The target was the DNA repair protein RecO from Paracoccaceae.

Target sequence: MLDALGADADWPLMYLRWEMMLLEEIGFGLDLTTCAVTGSREDLAYVSPRSGRAVSRNAAGEWADRLLPLPLCLMGQGGASAGEVADGLRLTGHFLNAWLAPQLGHRPLPEARRRLVELLARAR

Starting nanobody, numbered sequentially along the chain: EVQLVESGGGLVQPGGSLTLSCAASGSTSNIHTMAWYRQAPGKKRELVAGILIEEVIAYMDSVKGRFTISRDNAKNSVYLQMNSLRAEDTAVYYCAAHKSVRGGTETYWGQGTLVTVSS

This is the structural model for those sequences.
């Protein structure tokens, strides 16, 4: 982490990937390989906030507002735009709050993290 | 360790209706998807309809507008209302439950219930 920060200006994407790895290592890894409804591997665009499973755009349809956006940068595709990293951090933040924070005294995530997400969202 | 029990299949005339039911029992926590599949003789099993715990629904094209899937999360049950039935709907219908486990998803199947649409 520290070496990458000193050598690379793209640290928000690296931080997002670290949060994904943290979720995986503590047993709360997301399953982004197939659509939770249809089993399709195509156009996985959302994540179920209850299960951490991917949902395709086609399956989500009119119900997309019940789901979390899944940015392409977490699928190993596309660039790491500020908007994509912000969407990713909203995704990881949801599961950190839902699954990890209760075990750590129900504290909210750090304010610096919230400010990072807001900064990235505005820089779109 | 999820057991699925289907009911409601039978013989019906074209244009008729049936309601399929499926109840899950056993270790039912973390069931995120329930679905109905069907398999006609000589064909591969195909998804008919699926529903997430968030109530996101998908249908195969040929049943859209005729079939309605619903679930009762408190009873761990899923239902398929089948209206305007056609001969091509004849198949064994299977209930499926997809449960989140460490490292992925486990799928559980019922034994199937036969639906026959015939004059």
């Amino acid at each position: 982490m520290l070496d990458a920060l000193g050598a690379d200006a793209d640290w928000p994407l690296m931080y997002l990937r670290w949060e994904m790895m943290l979720l995986e290592e503590i047993g709360f890894g997301l399953d982004l390989t197939t659509c939770a409804v249809t089993g399709s591997r195509e156009d996985l665009a959302y994540v179920s906030p209850r299960s951490g499973r991917a949902v395709s755009r086609n399956a989500a349809g009119e119900w997309a507002d019940r789901l979390l956006p899944l940015p392409l940068c977490l699928m190993g595709q596309g660039g790491a735009s500020a908007g994509e990293v912000a969407d990713g951090l909203r995704l990881t933040g949801h599961f950190l709050n839902a699954w990890l924070a209760p075990q750590l005294g129900h504290r909210p995530l750090p304010e610096a993290r919230r400010r990072l997400v807001e900064l990235l969202a505005r820089a779109r | 360790e999820v057991q699925l029990v289907e009911s409601g299949g039978g013989l019906v005339q074209p244009g008729g209706s049936l309601t399929l039911s499926c109840a899950a029992s056993g270790s039912t926590s973390n069931i995120h998807t329930m679905a109905w599949y069907r398999q006609a003789p000589g064909k591969k099993r195909e998804l008919v309809a699926g529903i997430l715990i968030e109530e996101v629904i998908a249908y195969m094209d040929s049943v859209k507008g005729r079939f309605t899937i619903s679930r009762d999360n408190a009873k761990n049950s899923v239902y398929l209302q089948m209206n305007s039935l056609r001969a091509e709907d004849t198949a064994v219908y299977y209930c499926a439950a997809h449960k989140s486990v460490r490292g992925g998803t486990e799928t559980y199947w019922g034994q199937g219930t036969l639906v026959t649409v015939s004059s």

All structures and outcomes here were predicted by computation, and none was measured.

## Mutant 1: E54N/A58M

E54N/A58M, both in the binder's CDR2, scored far below the starting design. E54 had hydrogen-bonded to target S48 and the R50 backbone, rested against P49 and R50, and bonded to R66 through its own backbone. Binder A58 had only grazed target V37 and T38. The mutant could not be placed reliably, but the shorter, neutral asparagine may have been unable to sustain the glutamate's network.

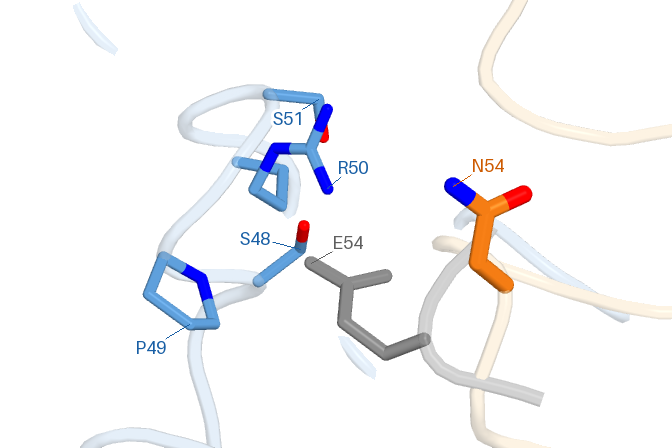
E54N laid onto the parent's pose, with the old side chain gray, the new one orange and target S48, P49, R50 and S51 blue. Dashes in these pictures mark polar contacts in a single prediction; some don't hold up in repeat predictions, and the text doesn't count them.

## Mutant 2: E54D/G104T

Predicted affinity was lower for E54D/G104T than for the parent, still the starting design. G104, in CDR3, had brushed target D31, and the mutant gave no dependable pose. Aspartate keeps the charge of E54 but is one methylene shorter, so reach may matter, although G104T could also have contributed.

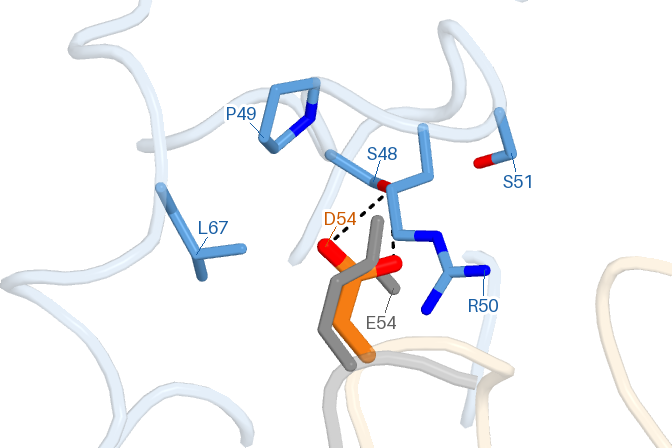
E54D beside target S48, P49, R50, S51 and L67.

## Mutant 3: H32D/E54D

H32D/E54D was expected to reduce affinity greatly. H32, in CDR1, had leaned on target S51, and the mutant's contacts were uncertain. The larger loss than with E54D/G104T suggested that a small carboxylate was a poor replacement for the histidine ring.

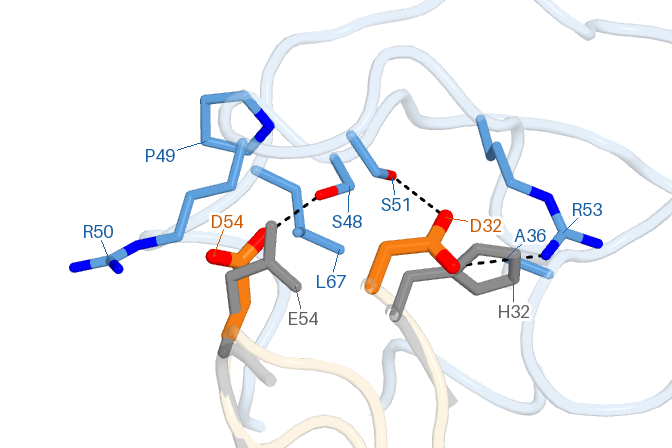
H32D/E54D with target A36, S48, R50, S51 and R53.

## Mutant 4: E55G/A58H

E55G/A58H scored above the parent and replaced it. Binder residue 55 gave up a salt bridge to target R66, leaving only faint contact with W63 and R66. H58 packed against target V37, T38 and A59, a patch that alanine had scarcely reached, and binder V56 gained target A60. Fuller packing plausibly outweighed the lost ion pair, though the substitutions were not tested separately.

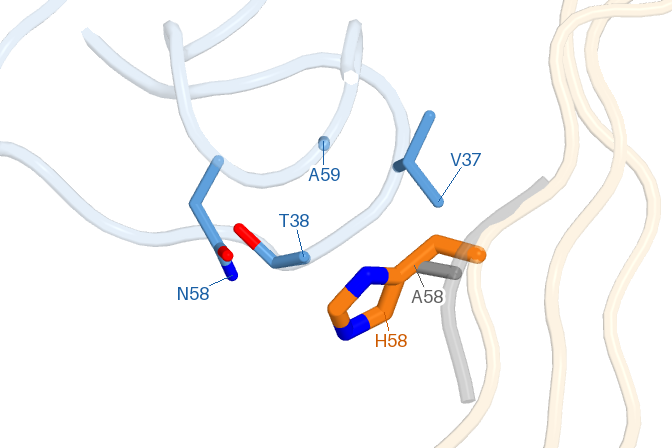
A58H beside target V37, T38, N58 and A59.

## Mutant 5: H32I/V56L

H32I/V56L had lower predicted affinity than the new parent. There, binder H32 lay against target A36, S51 and R53 and hydrogen-bonded to R53; nonpolar isoleucine lost that bond and A36. Binder V56 had contacted target A60, W63 and L67, whereas leucine kept only W63. Binder E54 also lost some packing and its bond to the target R50 backbone. New contacts from binder L52 and T105 to target A36 and D31, respectively, apparently did not compensate.

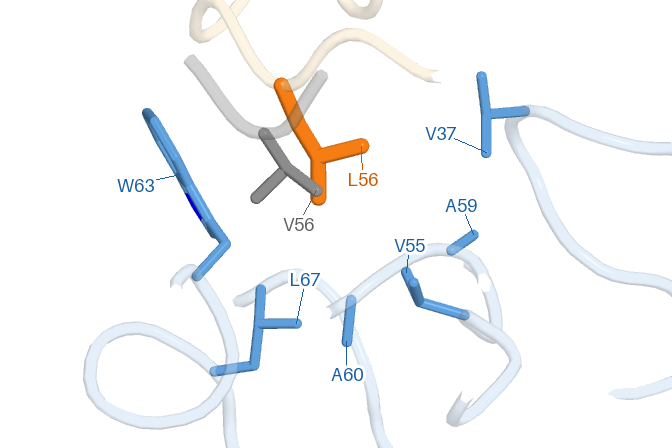
V56L among target V37, A59, A60, W63 and L67.

## Mutant 6: E54K/I57F

Predicted affinity fell steeply with E54K/I57F. Binder I57 had rested on target W63, and no trustworthy arrangement emerged for the mutant. Lysine would replace a hydrogen-bond acceptor with a positive charge near target R50 and R66, a likely penalty that could not be separated from that of I57F.

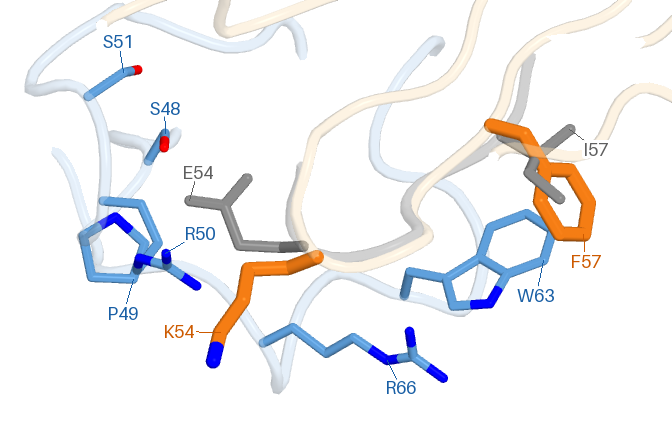
E54K/I57F laid onto the parent's pose, with target S48, R50, W63 and R66.

## Mutant 7: G50V/E54F

G50V/E54F scored far below the parent. Binder G50 had only skimmed target V37, and the new contacts could not be assigned. Phenylalanine cannot reproduce the side-chain hydrogen bonds of E54, and valine may have crowded the base of CDR2.

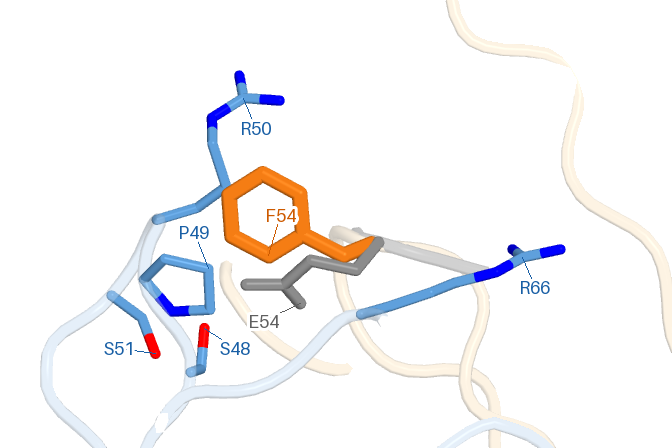
E54F superimposed on the parent's pose, near target S48, P49, R50 and R66.

## Mutant 8: E54W/I57F

E54W/I57F was expected to reduce affinity sharply. Its position on the target was unresolved. Tryptophan was probably too bulky for the polar site at target S48, while phenylalanine may have disturbed the contact with target W63.

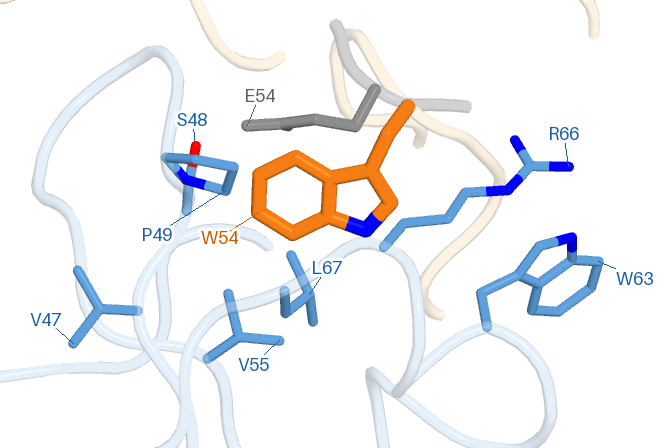
E54W laid onto the parent's pose, with target S48, P49, W63, R66 and L67.

## Mutant 9: E54Y/R102K

For E54Y/R102K, predicted affinity was much lower. Binder R102 had made only marginal contact with target E25, I26 and G27, in contrast to the extensive bonding of E54. No reliable pose was obtained, but tyrosine's hydroxyl seemed no substitute for a well-placed carboxylate.

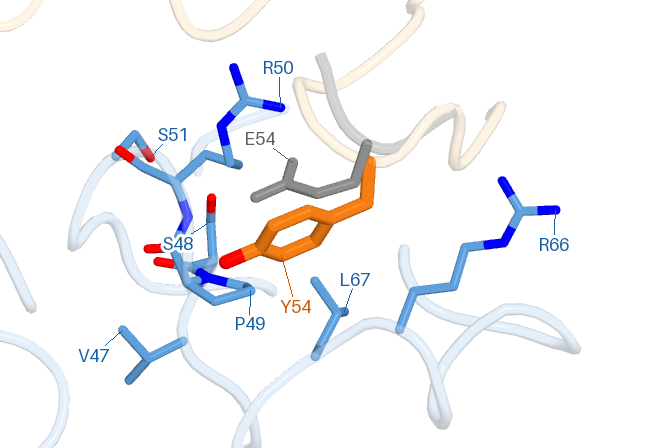
E54Y overlaid on the parent's pose, beside target S48, P49, R50 and R66.

## Mutant 10: G55A/R102K

G55A/R102K scored level with the parent, which was retained. The binder's A55 backbone hydrogen-bonded to target R66, while K102 made no persistent contact. Binder T33 and V56 gained packing on target V37 and R66, respectively, and the G104 backbone bonded to target R53, without net benefit. Tolerance of R102K here pointed to E54Y as the likelier cause of the preceding loss.

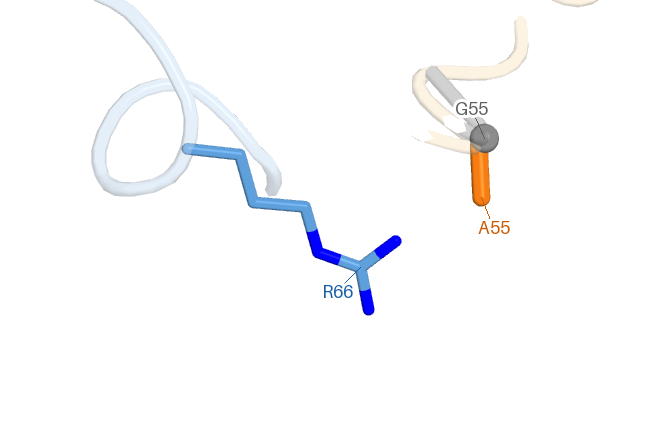
G55A beside target R66.

## Mutant 11: V56Y/G104H

V56Y/G104H lowered predicted affinity greatly. The complex could not be modelled with confidence. Tyrosine may have overfilled the space that valine occupied among target A60, W63 and L67, and histidine could have restricted CDR3 near target D31.

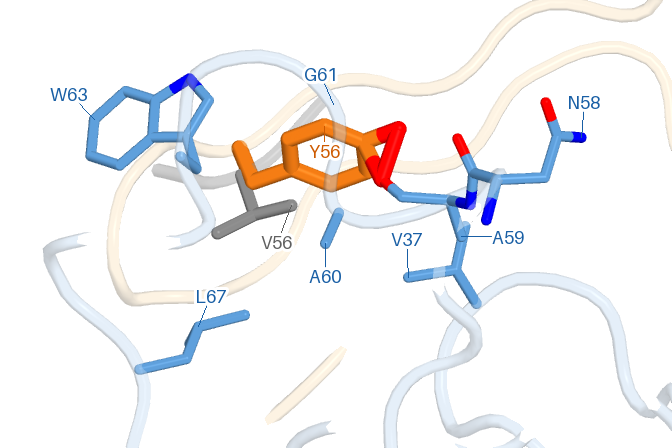
V56Y among target V37, A59, A60, W63 and L67.

## Mutant 12: H32S/S100T

H32S/S100T scored below the parent. Serine merely brushed target S51, giving up the histidine's packing and its bond to target R53, while binder T100 reached target W99. CDR2 gained some contacts, but its L52, V56 and I57 lost target V37, L67 and W63, respectively. Removing the ring may thus have shifted how the binder sat.

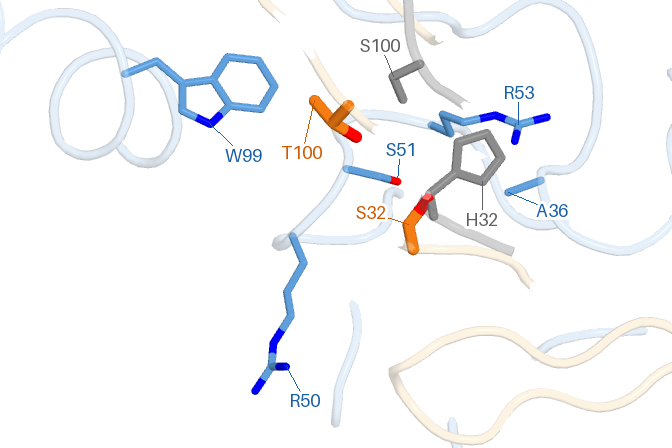
H32S/S100T with target A36, S51, R53 and W99.

## Mutant 13: R102W/G104N

R102W/G104N was expected to reduce affinity. Tryptophan packed against target F28 and W99, and binder L52 gained target A36, but asparagine found no steady partner. Binder H32 lost its bond to target R53, and V56 lost target A60. The added CDR3 packing may have come at the expense of the central interface.

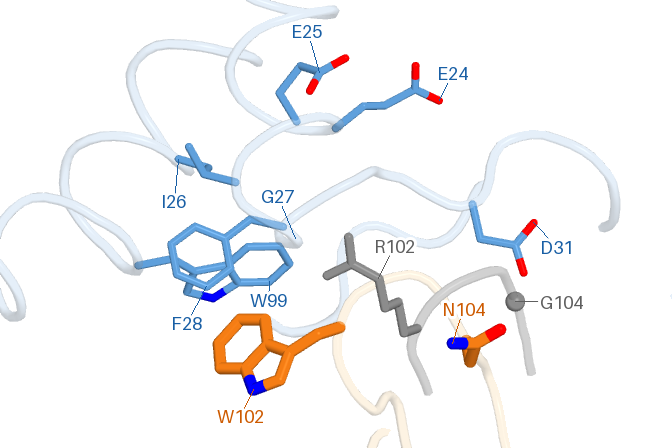
R102W/G104N with target E25, I26, G27, F28, D31 and W99.

## Mutant 14: H32F/G55Q

Predicted affinity was higher for H32F/G55Q, which became the parent. Phenylalanine kept the packing on target A36, S51 and R53 without the histidine's hydrogen bond, and binder S100 bonded to R53 instead. The binder's Q55 backbone bonded to target R66, while L52 and V56 gained target A36 and R66, respectively. Alanine at 55 had made the same backbone bond without a net gain, which hinted at a role for the phenyl ring but did not isolate it.

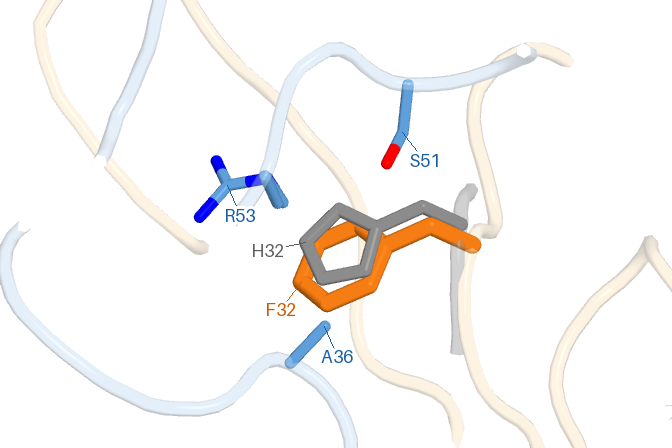
H32F beside target A36, S51 and R53.

## Mutant 15: F32V/I53V

F32V/I53V scored far below this parent. Binder V32 retained target S51 but lost A36 and R53, whereas binder V53 still contacted target R50, as isoleucine had. The contacts therefore suggested that valine was too small to cover the surface beneath the ring at 32.

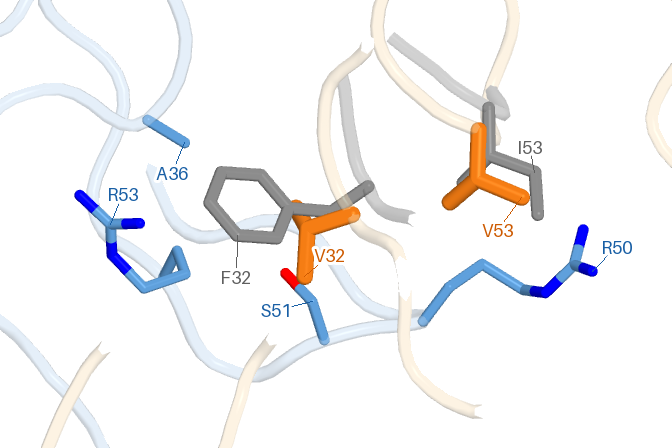
F32V/I53V with target A36, R50, S51 and R53.

## Mutant 16: G50Y/V56Q

With G50Y/V56Q, predicted affinity was much lower. No credible pose was found. Glutamine would bring a polar amide to where valine had met target A60, W63, R66 and L67, and tyrosine may not have fitted beside target V37.

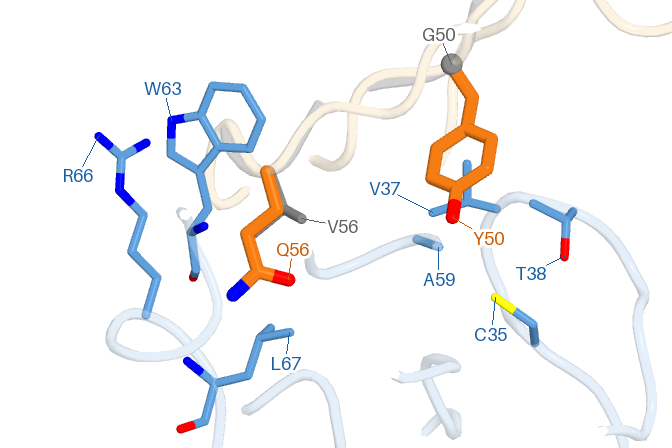
G50Y/V56Q laid onto the parent's pose, with target V37, T38, W63, R66 and L67.

## Mutant 17: F32K/V56Y

F32K/V56Y was expected to reduce affinity severely. Its placement was also uncertain. Lysine would exchange a flat ring for a positive charge near target R53, and tyrosine may again have been too large for the site at target W63.

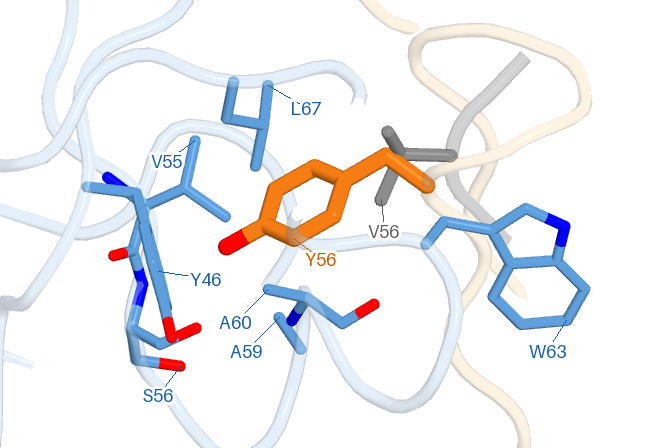
V56Y superimposed on the parent's pose, among target A59, A60, W63 and L67.

## Final design and target preferences

Mutant 14 was the best overall, carrying H32F/E55Q/A58H relative to the start. It scored far above the starting design, and its interface was predicted with moderate confidence.

Final sequence: EVQLVESGGGLVQPGGSLTLSCAASGSTSNIFTMAWYRQAPGKKRELVAGILIEQVIHYMDSVKGRFTISRDNAKNSVYLQMNSLRAEDTAVYYCAAHKSVRGGTETYWGQGTLVTVSS

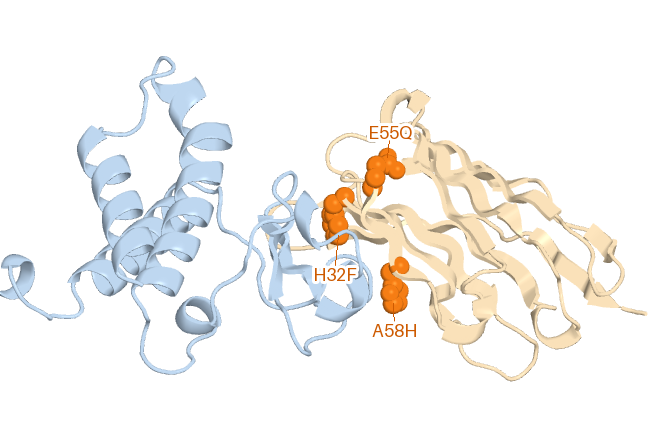
The final complex, with the target pale blue, the binder pale orange and side chains that differ from the start as orange spheres.

The predictions favored an interface centered on the binder's CDR2, although paired substitutions made each positional preference an inference. Glutamate at 54 appeared to supply the charge and reach suited to the target's S48–R50 segment, and every mutant that replaced it scored lower. Compact, nonpolar valine at 56 suited target A60, W63 and L67, and histidine at 58 covered target V37, T38 and A59. In CDR1, a flat aromatic ring at 32 was favored against target A36, S51 and R53. Position 55 did not need its salt bridge and could engage target R66 through the backbone.

In support, binder T33, L47 and L52 met the target's A36–T38 loop, I53 and I57 rested on target R50 and W63, and CDR3 residues S100, G104 and T105 hydrogen-bonded to target R53. The predictions disfavored designs with shorter, positive or aromatic residues at binder position 54, larger or polar ones at 56, nonaromatic ones at 32, or added bulk at G50 and G104.